Mutating an antibody Fv against holo-[acyl-carrier-protein] synthase

The target was holo-[acyl-carrier-protein] synthase from Zavarzinella, and the binder was an antibody Fv. Every structure and binding outcome here came from computation rather than experiment.

Target sequence: MDAVGLGTEIVECARVRAMIDEHAERFLTRVYTPDEVRYCQTRKNSTEHFAAIWAAKEAVFKALRVAGRGGAPWAQIEVEYRDDAPRVKVRGTIRQRMVEAGVGSILLTTAFSRHYATATAVALRAGAG

Starting design: VH: EVKLVESEGGLVQPGSSMKFSCTASGFTSEYGIDAWVRQVPGKGLEWVANINSDGKYIDYLDSLKSRFIISRDNAKNILYLQMSSLKSEDTATYYCARTLVSPKYMYWGQGTTLTVSS VL: DIVMTQSQKFMSTSVGDRVSVTCKASQNLDSVLAWYQQKPGQSPKALIYSASKRASGVPDRFTGSGSGTDFTLTINNVQSEDLAYFCQQYYSWPWTFGGGTKLEIK

Binder residues carry H: for the heavy chain or L: for the light chain, and residues without a prefix belong to the target. Numbering is sequential along each chain and follows no antibody scheme.

The starting design sat on a largely helical surface. CDR-H3 placed H:Val101 against Ile20, Leu28, Gln41 and Phe50, with H:Leu100 alongside. In CDR-H1, H:Tyr31 lay against Glu25, Thr29, Pro34 and Val37, and H:Asp34 formed a salt bridge with Arg38. CDR-H2 reached Asp35, Arg38 and Tyr39. The light chain met Arg17, Asp21 and Glu22, as well as Thr42, Lys44 and Arg114. Each candidate was made from the working design, the best so far, and compared with it.

(1) The first candidate combined H:Y57W, L:W93Y and L:W95Y, and it was superior by the score. In CDR-H2, H:Tyr57 had rested on Tyr39, whereas the larger tryptophan rested on Thr42. In CDR-L3, L:Tyr93 gave up the old tryptophan's packing on Thr42 and made a backbone hydrogen bond to Lys44. Position L:95 stayed at the fringe, near Gln41. The salt bridge with Arg38 also passed from H:Asp34 to H:Asp54. This candidate alone could not show which mutation mattered, and all three entered the working design.

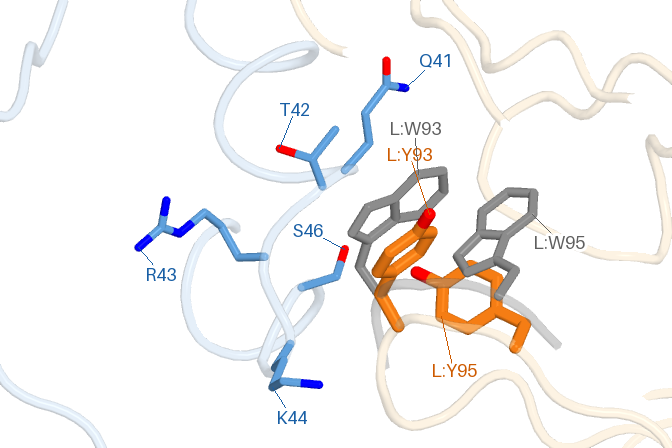
L:W93Y and L:W95Y are shown near Gln41, Thr42, Lys44 and Ser46, with old side chains in gray, new ones in orange and target residues in blue. Throughout, dashed lines are the polar contacts of just the one model drawn; the text counts only contacts that most of the models share.

(2) L:S92G with L:Y93V was predicted to diminish binding. L:Ser92 had packed against Lys44 and hydrogen-bonded to its backbone, but glycine only grazed it. L:Val93 touched Thr42 and lost the tyrosine's backbone bond to Lys44. Glycine adds flexibility and valine branches close to the backbone, so either might have unsettled the fit of CDR-L3 against this target loop. Neither was kept.

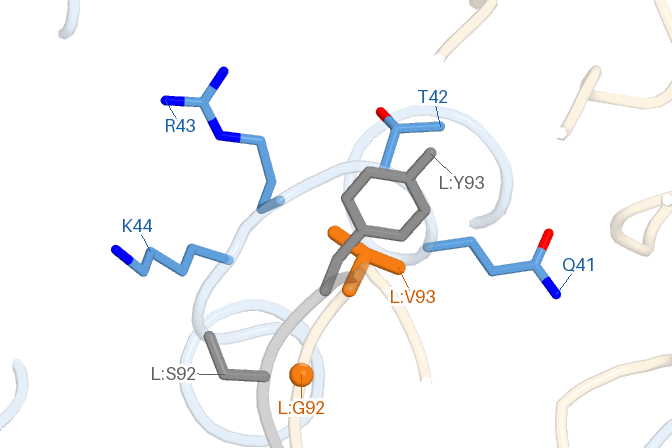
L:S92G and L:Y93V are shown beside Thr42, Arg43 and Lys44.

(3) The calculation disfavored H:T28K together with H:G32Q, both in CDR-H1. Lysine, like the threonine before it, merely brushed Glu25. H:Gly32 had lain at the edge of Gln41, while glutamine found no stable partner, and the salt bridge from H:Asp54 to Arg38 disappeared. A side chain in place of glycine may have distorted the loop, though the mutations were not separated here. The working design stood.

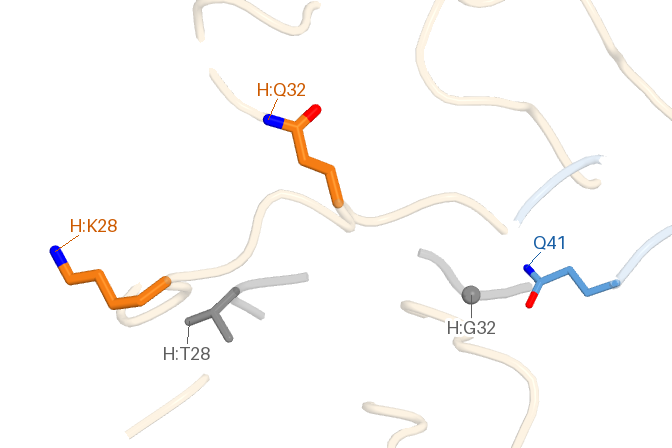
H:T28K and H:G32Q are shown with Gln41.

(4) For H:N52D with L:V32Y, the predicted effect was positive. H:Asn52 in CDR-H2 had hardly reached Arg38, but aspartate packed against it and formed a salt bridge, adding a complementary charge with little change in size. In CDR-L1, L:Val32 had only skimmed Arg17, whereas the tyrosine ring reached across to both Arg17 and Thr47. L:Ser50 lost its hydrogen bond to Asp21. Each mutation turned a marginal contact into a substantial one, and both were carried forward.

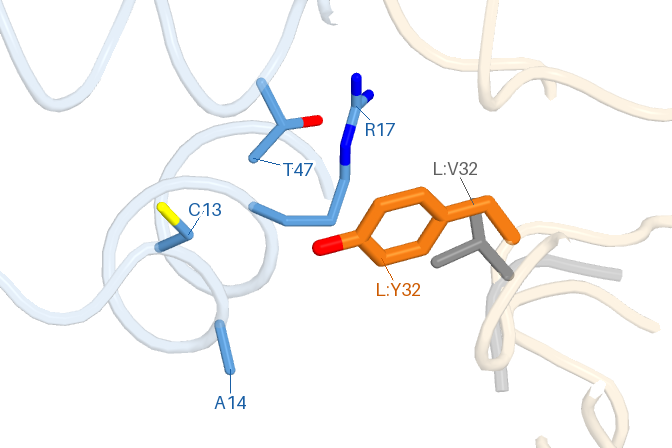
L:V32Y is shown near Ala14, Arg17 and Thr47.

(5) H:S102R, in CDR-H3, was far inferior by the score. Serine had fitted against Asp21 and hydrogen-bonded to it. Arginine formed a salt bridge with Asp21, packed on Ile20 and bonded to Thr47, but its neighbors suffered. H:Val101 lost its backbone bond to Arg17, H:Lys104 its salt bridge with Glu22, and H:Tyr105 its bond to the Glu22 backbone. The long side chain probably displaced the loop, costing more than the new charge pair returned. Serine was retained.

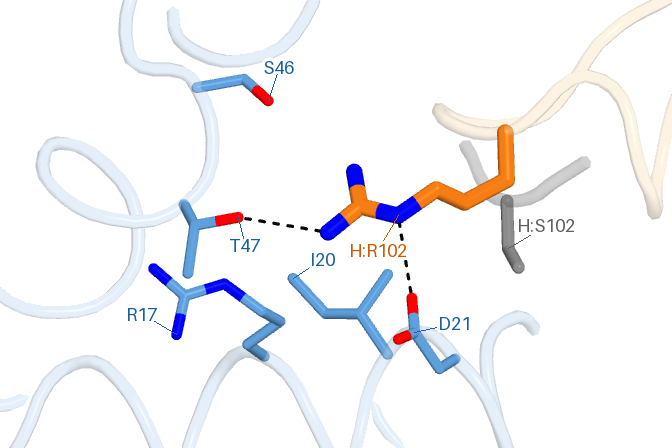
H:S102R is shown among Arg17, Ile20, Asp21 and Thr47.

(6) H:T28K on its own left predicted binding about the same. Threonine had been peripheral to Glu25, and lysine made no lasting contact with the target, so an opposite charge nearby was not enough. This suggested that H:G32Q had caused the decline in candidate 3, although the working design had changed since then. The mutation was not adopted.

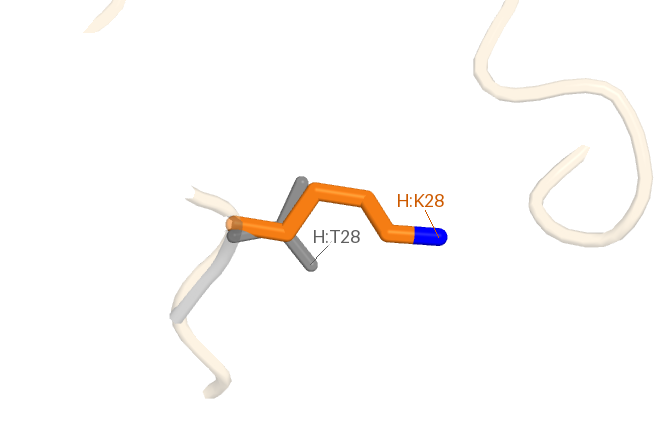
H:T28K is shown with no target residue close enough to be drawn.

(7) The combination of H:T28Q, H:S102R and L:Y90E was strongly disfavored by the calculation. The complex could not be modelled with confidence, so no new contacts could be read from it. The mutations replaced the peripheral H:Thr28 and two partners of Asp21: H:Ser102, and L:Tyr90 of CDR-L3, which had also packed on Arg17. H:S102R had already scored poorly alone, so the effects of the other two remained unknown. All three were dropped.

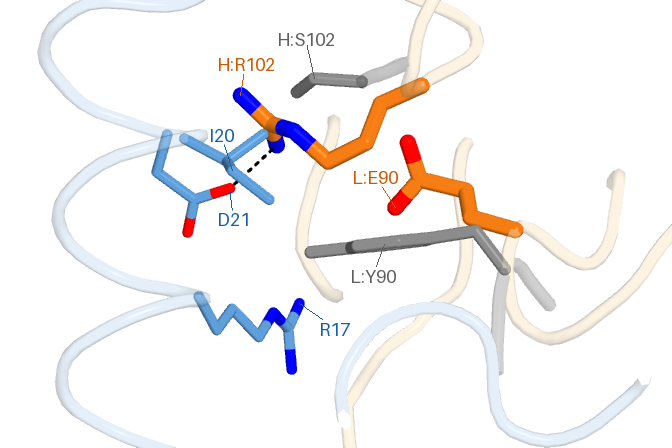
H:S102R and L:Y90E are shown with Arg17, Ile20 and Asp21.

(8) L:D30N, in CDR-L1, was predicted to boost binding. Aspartate had packed on Arg114 and formed a salt bridge with it. Asparagine kept the packing and made a hydrogen bond instead. L:Asn28 lost a hydrogen bond to Arg114, while H:Leu100 gained packing on Leu28. These contacts did not clearly explain the gain, though a neutral amide is generally less costly to shield from water than a carboxylate. The mutation joined the working design.

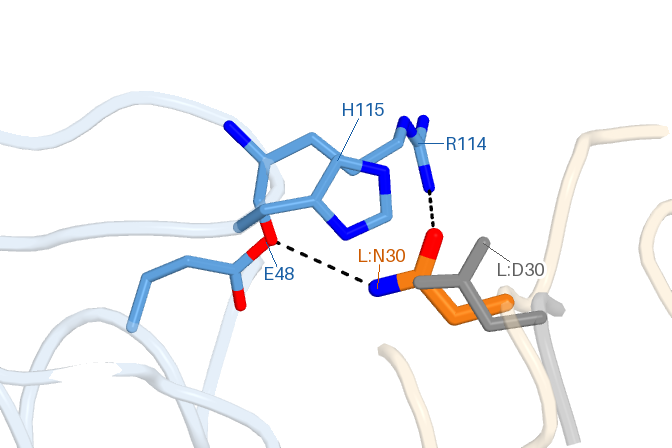
L:D30N is shown near Glu48, Arg114 and His115.

(9) With H:W57H, the predicted effect was negative. Tryptophan by now spanned Arg38 and Thr42, and the smaller histidine reached only Thr42. CDR-H1 also rearranged, gaining backbone bonds to Arg38 and Gln41 while H:Tyr31 lost its hold on Thr29, Tyr32 and Thr33. The broad indole ring seemed better suited to covering this part of the helix, and it stayed.

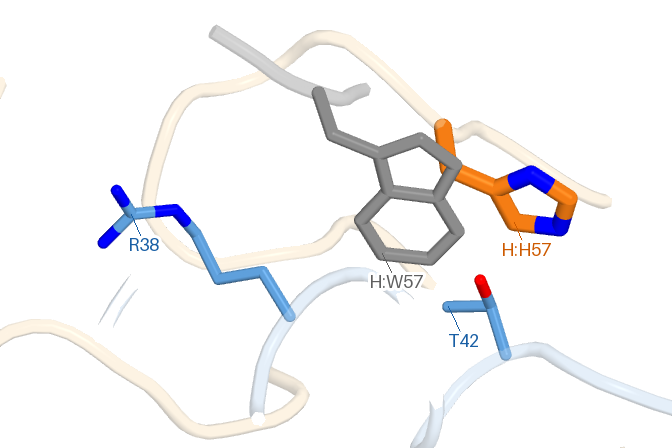
H:W57H is shown against Arg38 and Thr42.

(10) H:W57Y restored the starting residue and was inferior by the score. Tyrosine packed on both Arg38 and Thr42, just as tryptophan had, so simply reaching those residues was not sufficient. Elsewhere, L:Tyr91 lost packing on Asn45, and L:Tyr95 lost a hydrogen bond to the Gln41 backbone. Together with the histidine result, this suggested that the size or shape of the ring mattered. Tryptophan was kept.

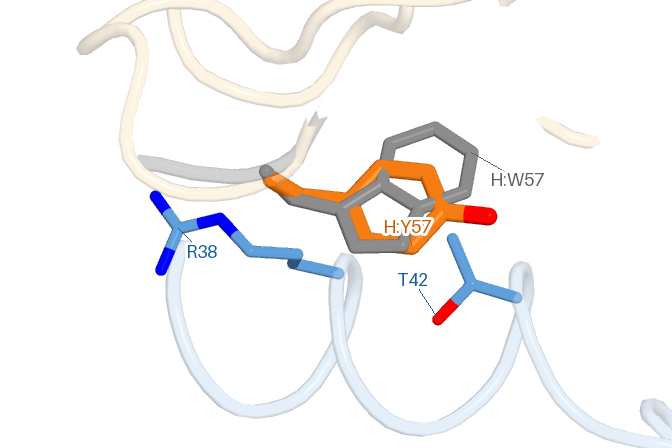
H:W57Y is shown against Arg38 and Thr42.

(11) H:G32S, H:S102R and L:Y95R together had a strongly negative predicted effect. No reliable binding pose emerged. In the working design, H:Gly32 bordered Gln41, H:Ser102 bonded to Asp21, and L:Tyr95 hydrogen-bonded to Ser46 and the Gln41 backbone. With H:S102R present again, the result said little about the other two mutations, and none was retained.

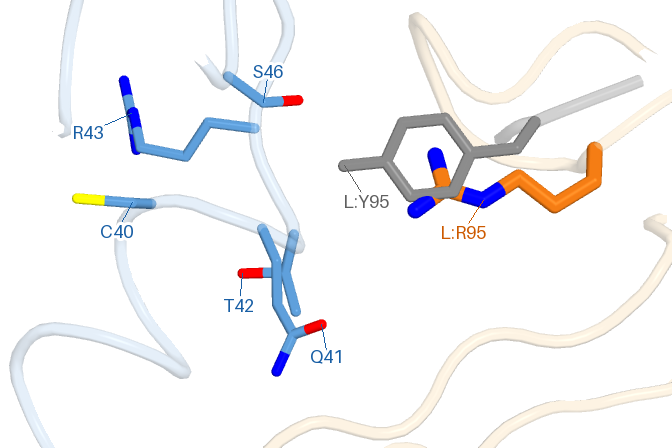
L:Y95R is shown near Gln41, Thr42, Arg43 and Ser46, with the variant laid onto the earlier design's pose.

(12) The reversion H:D52N was predicted to diminish binding sharply. Aspartate had packed on Arg38 and paired with its charge, whereas asparagine scarcely met it. H:Trp57 also lost Arg38, and H:Tyr31 lost contacts with Tyr32 and Thr33. Since the two side chains are nearly the same size, the charge was the likely difference. This isolated one mutation from candidate 4 and supported keeping it. It also contrasted with L:D30N, where the same substitution beside another arginine had been favored.

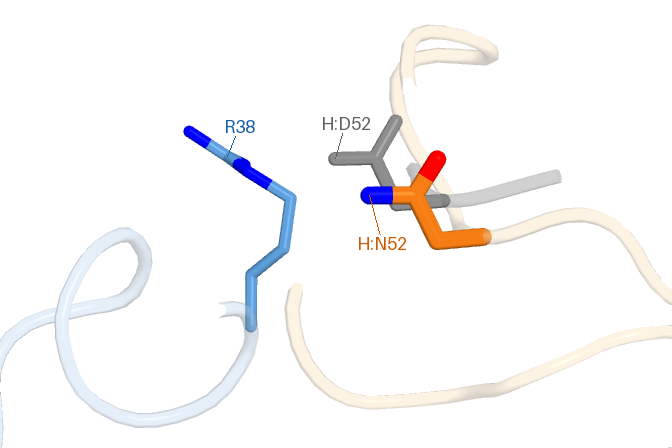
H:D52N is shown beside Arg38.

(13) H:Y31S with H:L100I was far inferior by the score. H:Tyr31 had covered Leu28, Thr29, Thr33, Pro34 and Val37 and hydrogen-bonded to the Tyr32 backbone, while serine only grazed Glu25. H:Leu100 had touched Ala24, Glu25 and Leu28, of which isoleucine kept just Glu25. Removing the ring from a largely nonpolar patch was plausibly the greater loss, but neither mutation was tested alone. Both were discarded.

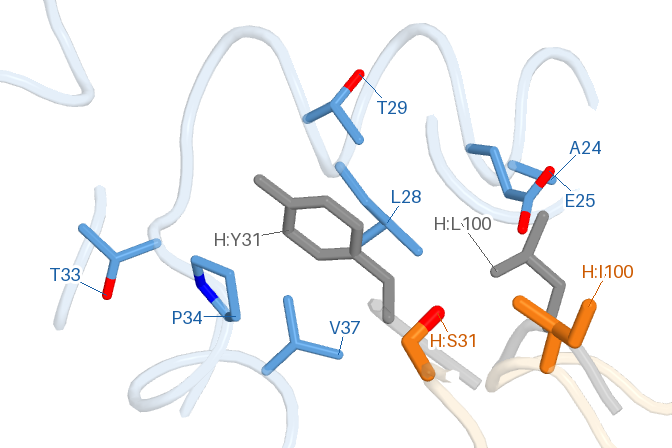
H:Y31S and H:L100I are shown with Ala24, Glu25, Leu28, Thr29, Pro34 and Val37.

(14) The calculation heavily disfavored H:S29E, H:G32F and L:Y90E in combination. H:Ser29 had been at the margin of Glu25, and glutamate pressed a like charge against it. H:Phe32 found no consistent partner where glycine had bordered Gln41. L:Glu90 formed a salt bridge and a backbone bond with Arg17, but gave up the tyrosine's packing there and its bond to Asp21. H:Glu30 and H:Tyr31 also lost contacts. Repulsion, loop distortion or the missing ring could each have contributed, and the working design was unchanged.

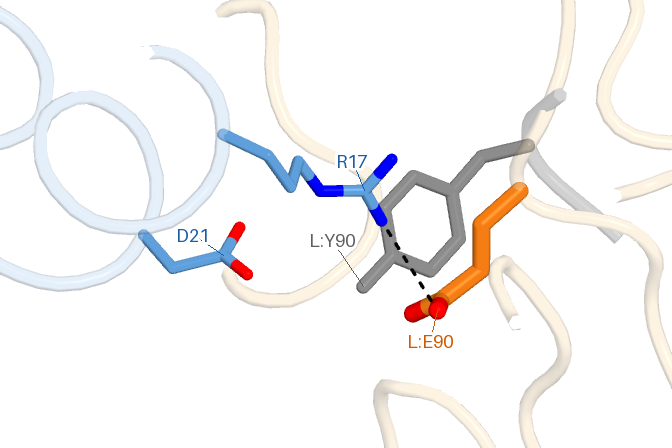
L:Y90E is shown with Arg17 and Asp21.

(15) L:Y91S, in CDR-L3, was favored by the calculation. Tyrosine had packed against and hydrogen-bonded to Asn45, Glu48 and Arg114. Serine gave up those side-chain contacts, kept a backbone-to-backbone bond with Ser46 and added one with Asn45. H:Tyr31 and H:Leu100 lost some contacts too, so the contacts alone did not account for the gain. The smaller residue may have let the two backbones pair more closely. It was carried forward.

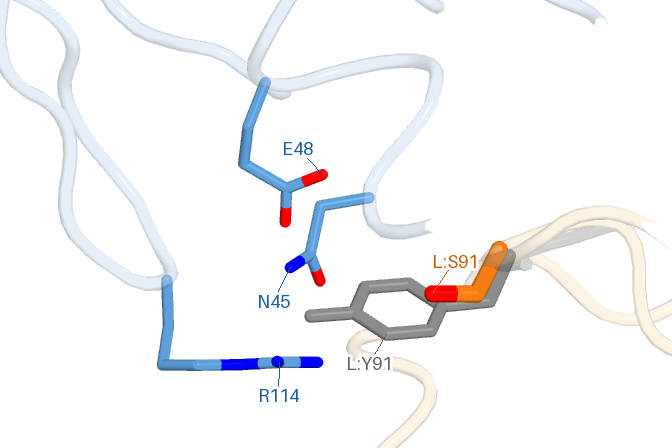
L:Y91S is shown near Asn45, Glu48 and Arg114.

Candidate 15 was the best design overall. It carried H:N52D, H:Y57W, L:D30N, L:V32Y, L:Y91S, L:W93Y and L:W95Y. It was far superior to the starting design by the score, and its interface was predicted with confidence.

Final design: VH: EVKLVESEGGLVQPGSSMKFSCTASGFTSEYGIDAWVRQVPGKGLEWVANIDSDGKWIDYLDSLKSRFIISRDNAKNILYLQMSSLKSEDTATYYCARTLVSPKYMYWGQGTTLTVSS VL: DIVMTQSQKFMSTSVGDRVSVTCKASQNLNSYLAWYQQKPGQSPKALIYSASKRASGVPDRFTGSGSGTDFTLTINNVQSEDLAYFCQQYSSYPYTFGGGTKLEIK

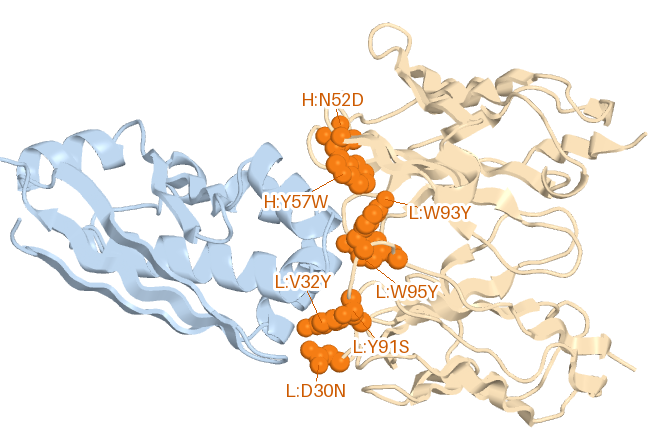
The whole final complex is shown with the target in pale blue, the binder in pale orange and the side chains that differ from the start as orange spheres.

On this target, the predictions favored an acidic residue at H:52 facing Arg38, supported by H:Asp54, with tryptophan at H:57 covering Arg38 and Thr42. They favored a small polar residue at H:102 beside Asp21, a neutral amide at L:30 beside Arg114, and serine at L:91, where the backbone paired with Asn45 and Ser46. Each of these positions was tested by a single mutation.

Evidence from combined mutations also favored tyrosine at H:31 on the Pro34 and Val37 patch, at L:32 and L:90 against Arg17, and at L:93 and L:95 along the stretch from Gln41 to Ser46. H:Val101 occupied the nonpolar patch of Ile20, Leu28 and Phe50 in both the starting and final models, but was never varied.

The calculation most clearly disfavored arginine at H:102, loss of the charge at H:52 and smaller rings at H:57. With less certainty, it argued against replacing H:Gly32, placing an acid next to Glu25, or trimming L:Ser92 and L:Tyr93. A new salt bridge was no guarantee of better predicted binding, and was best judged alongside what happened to the neighboring contacts.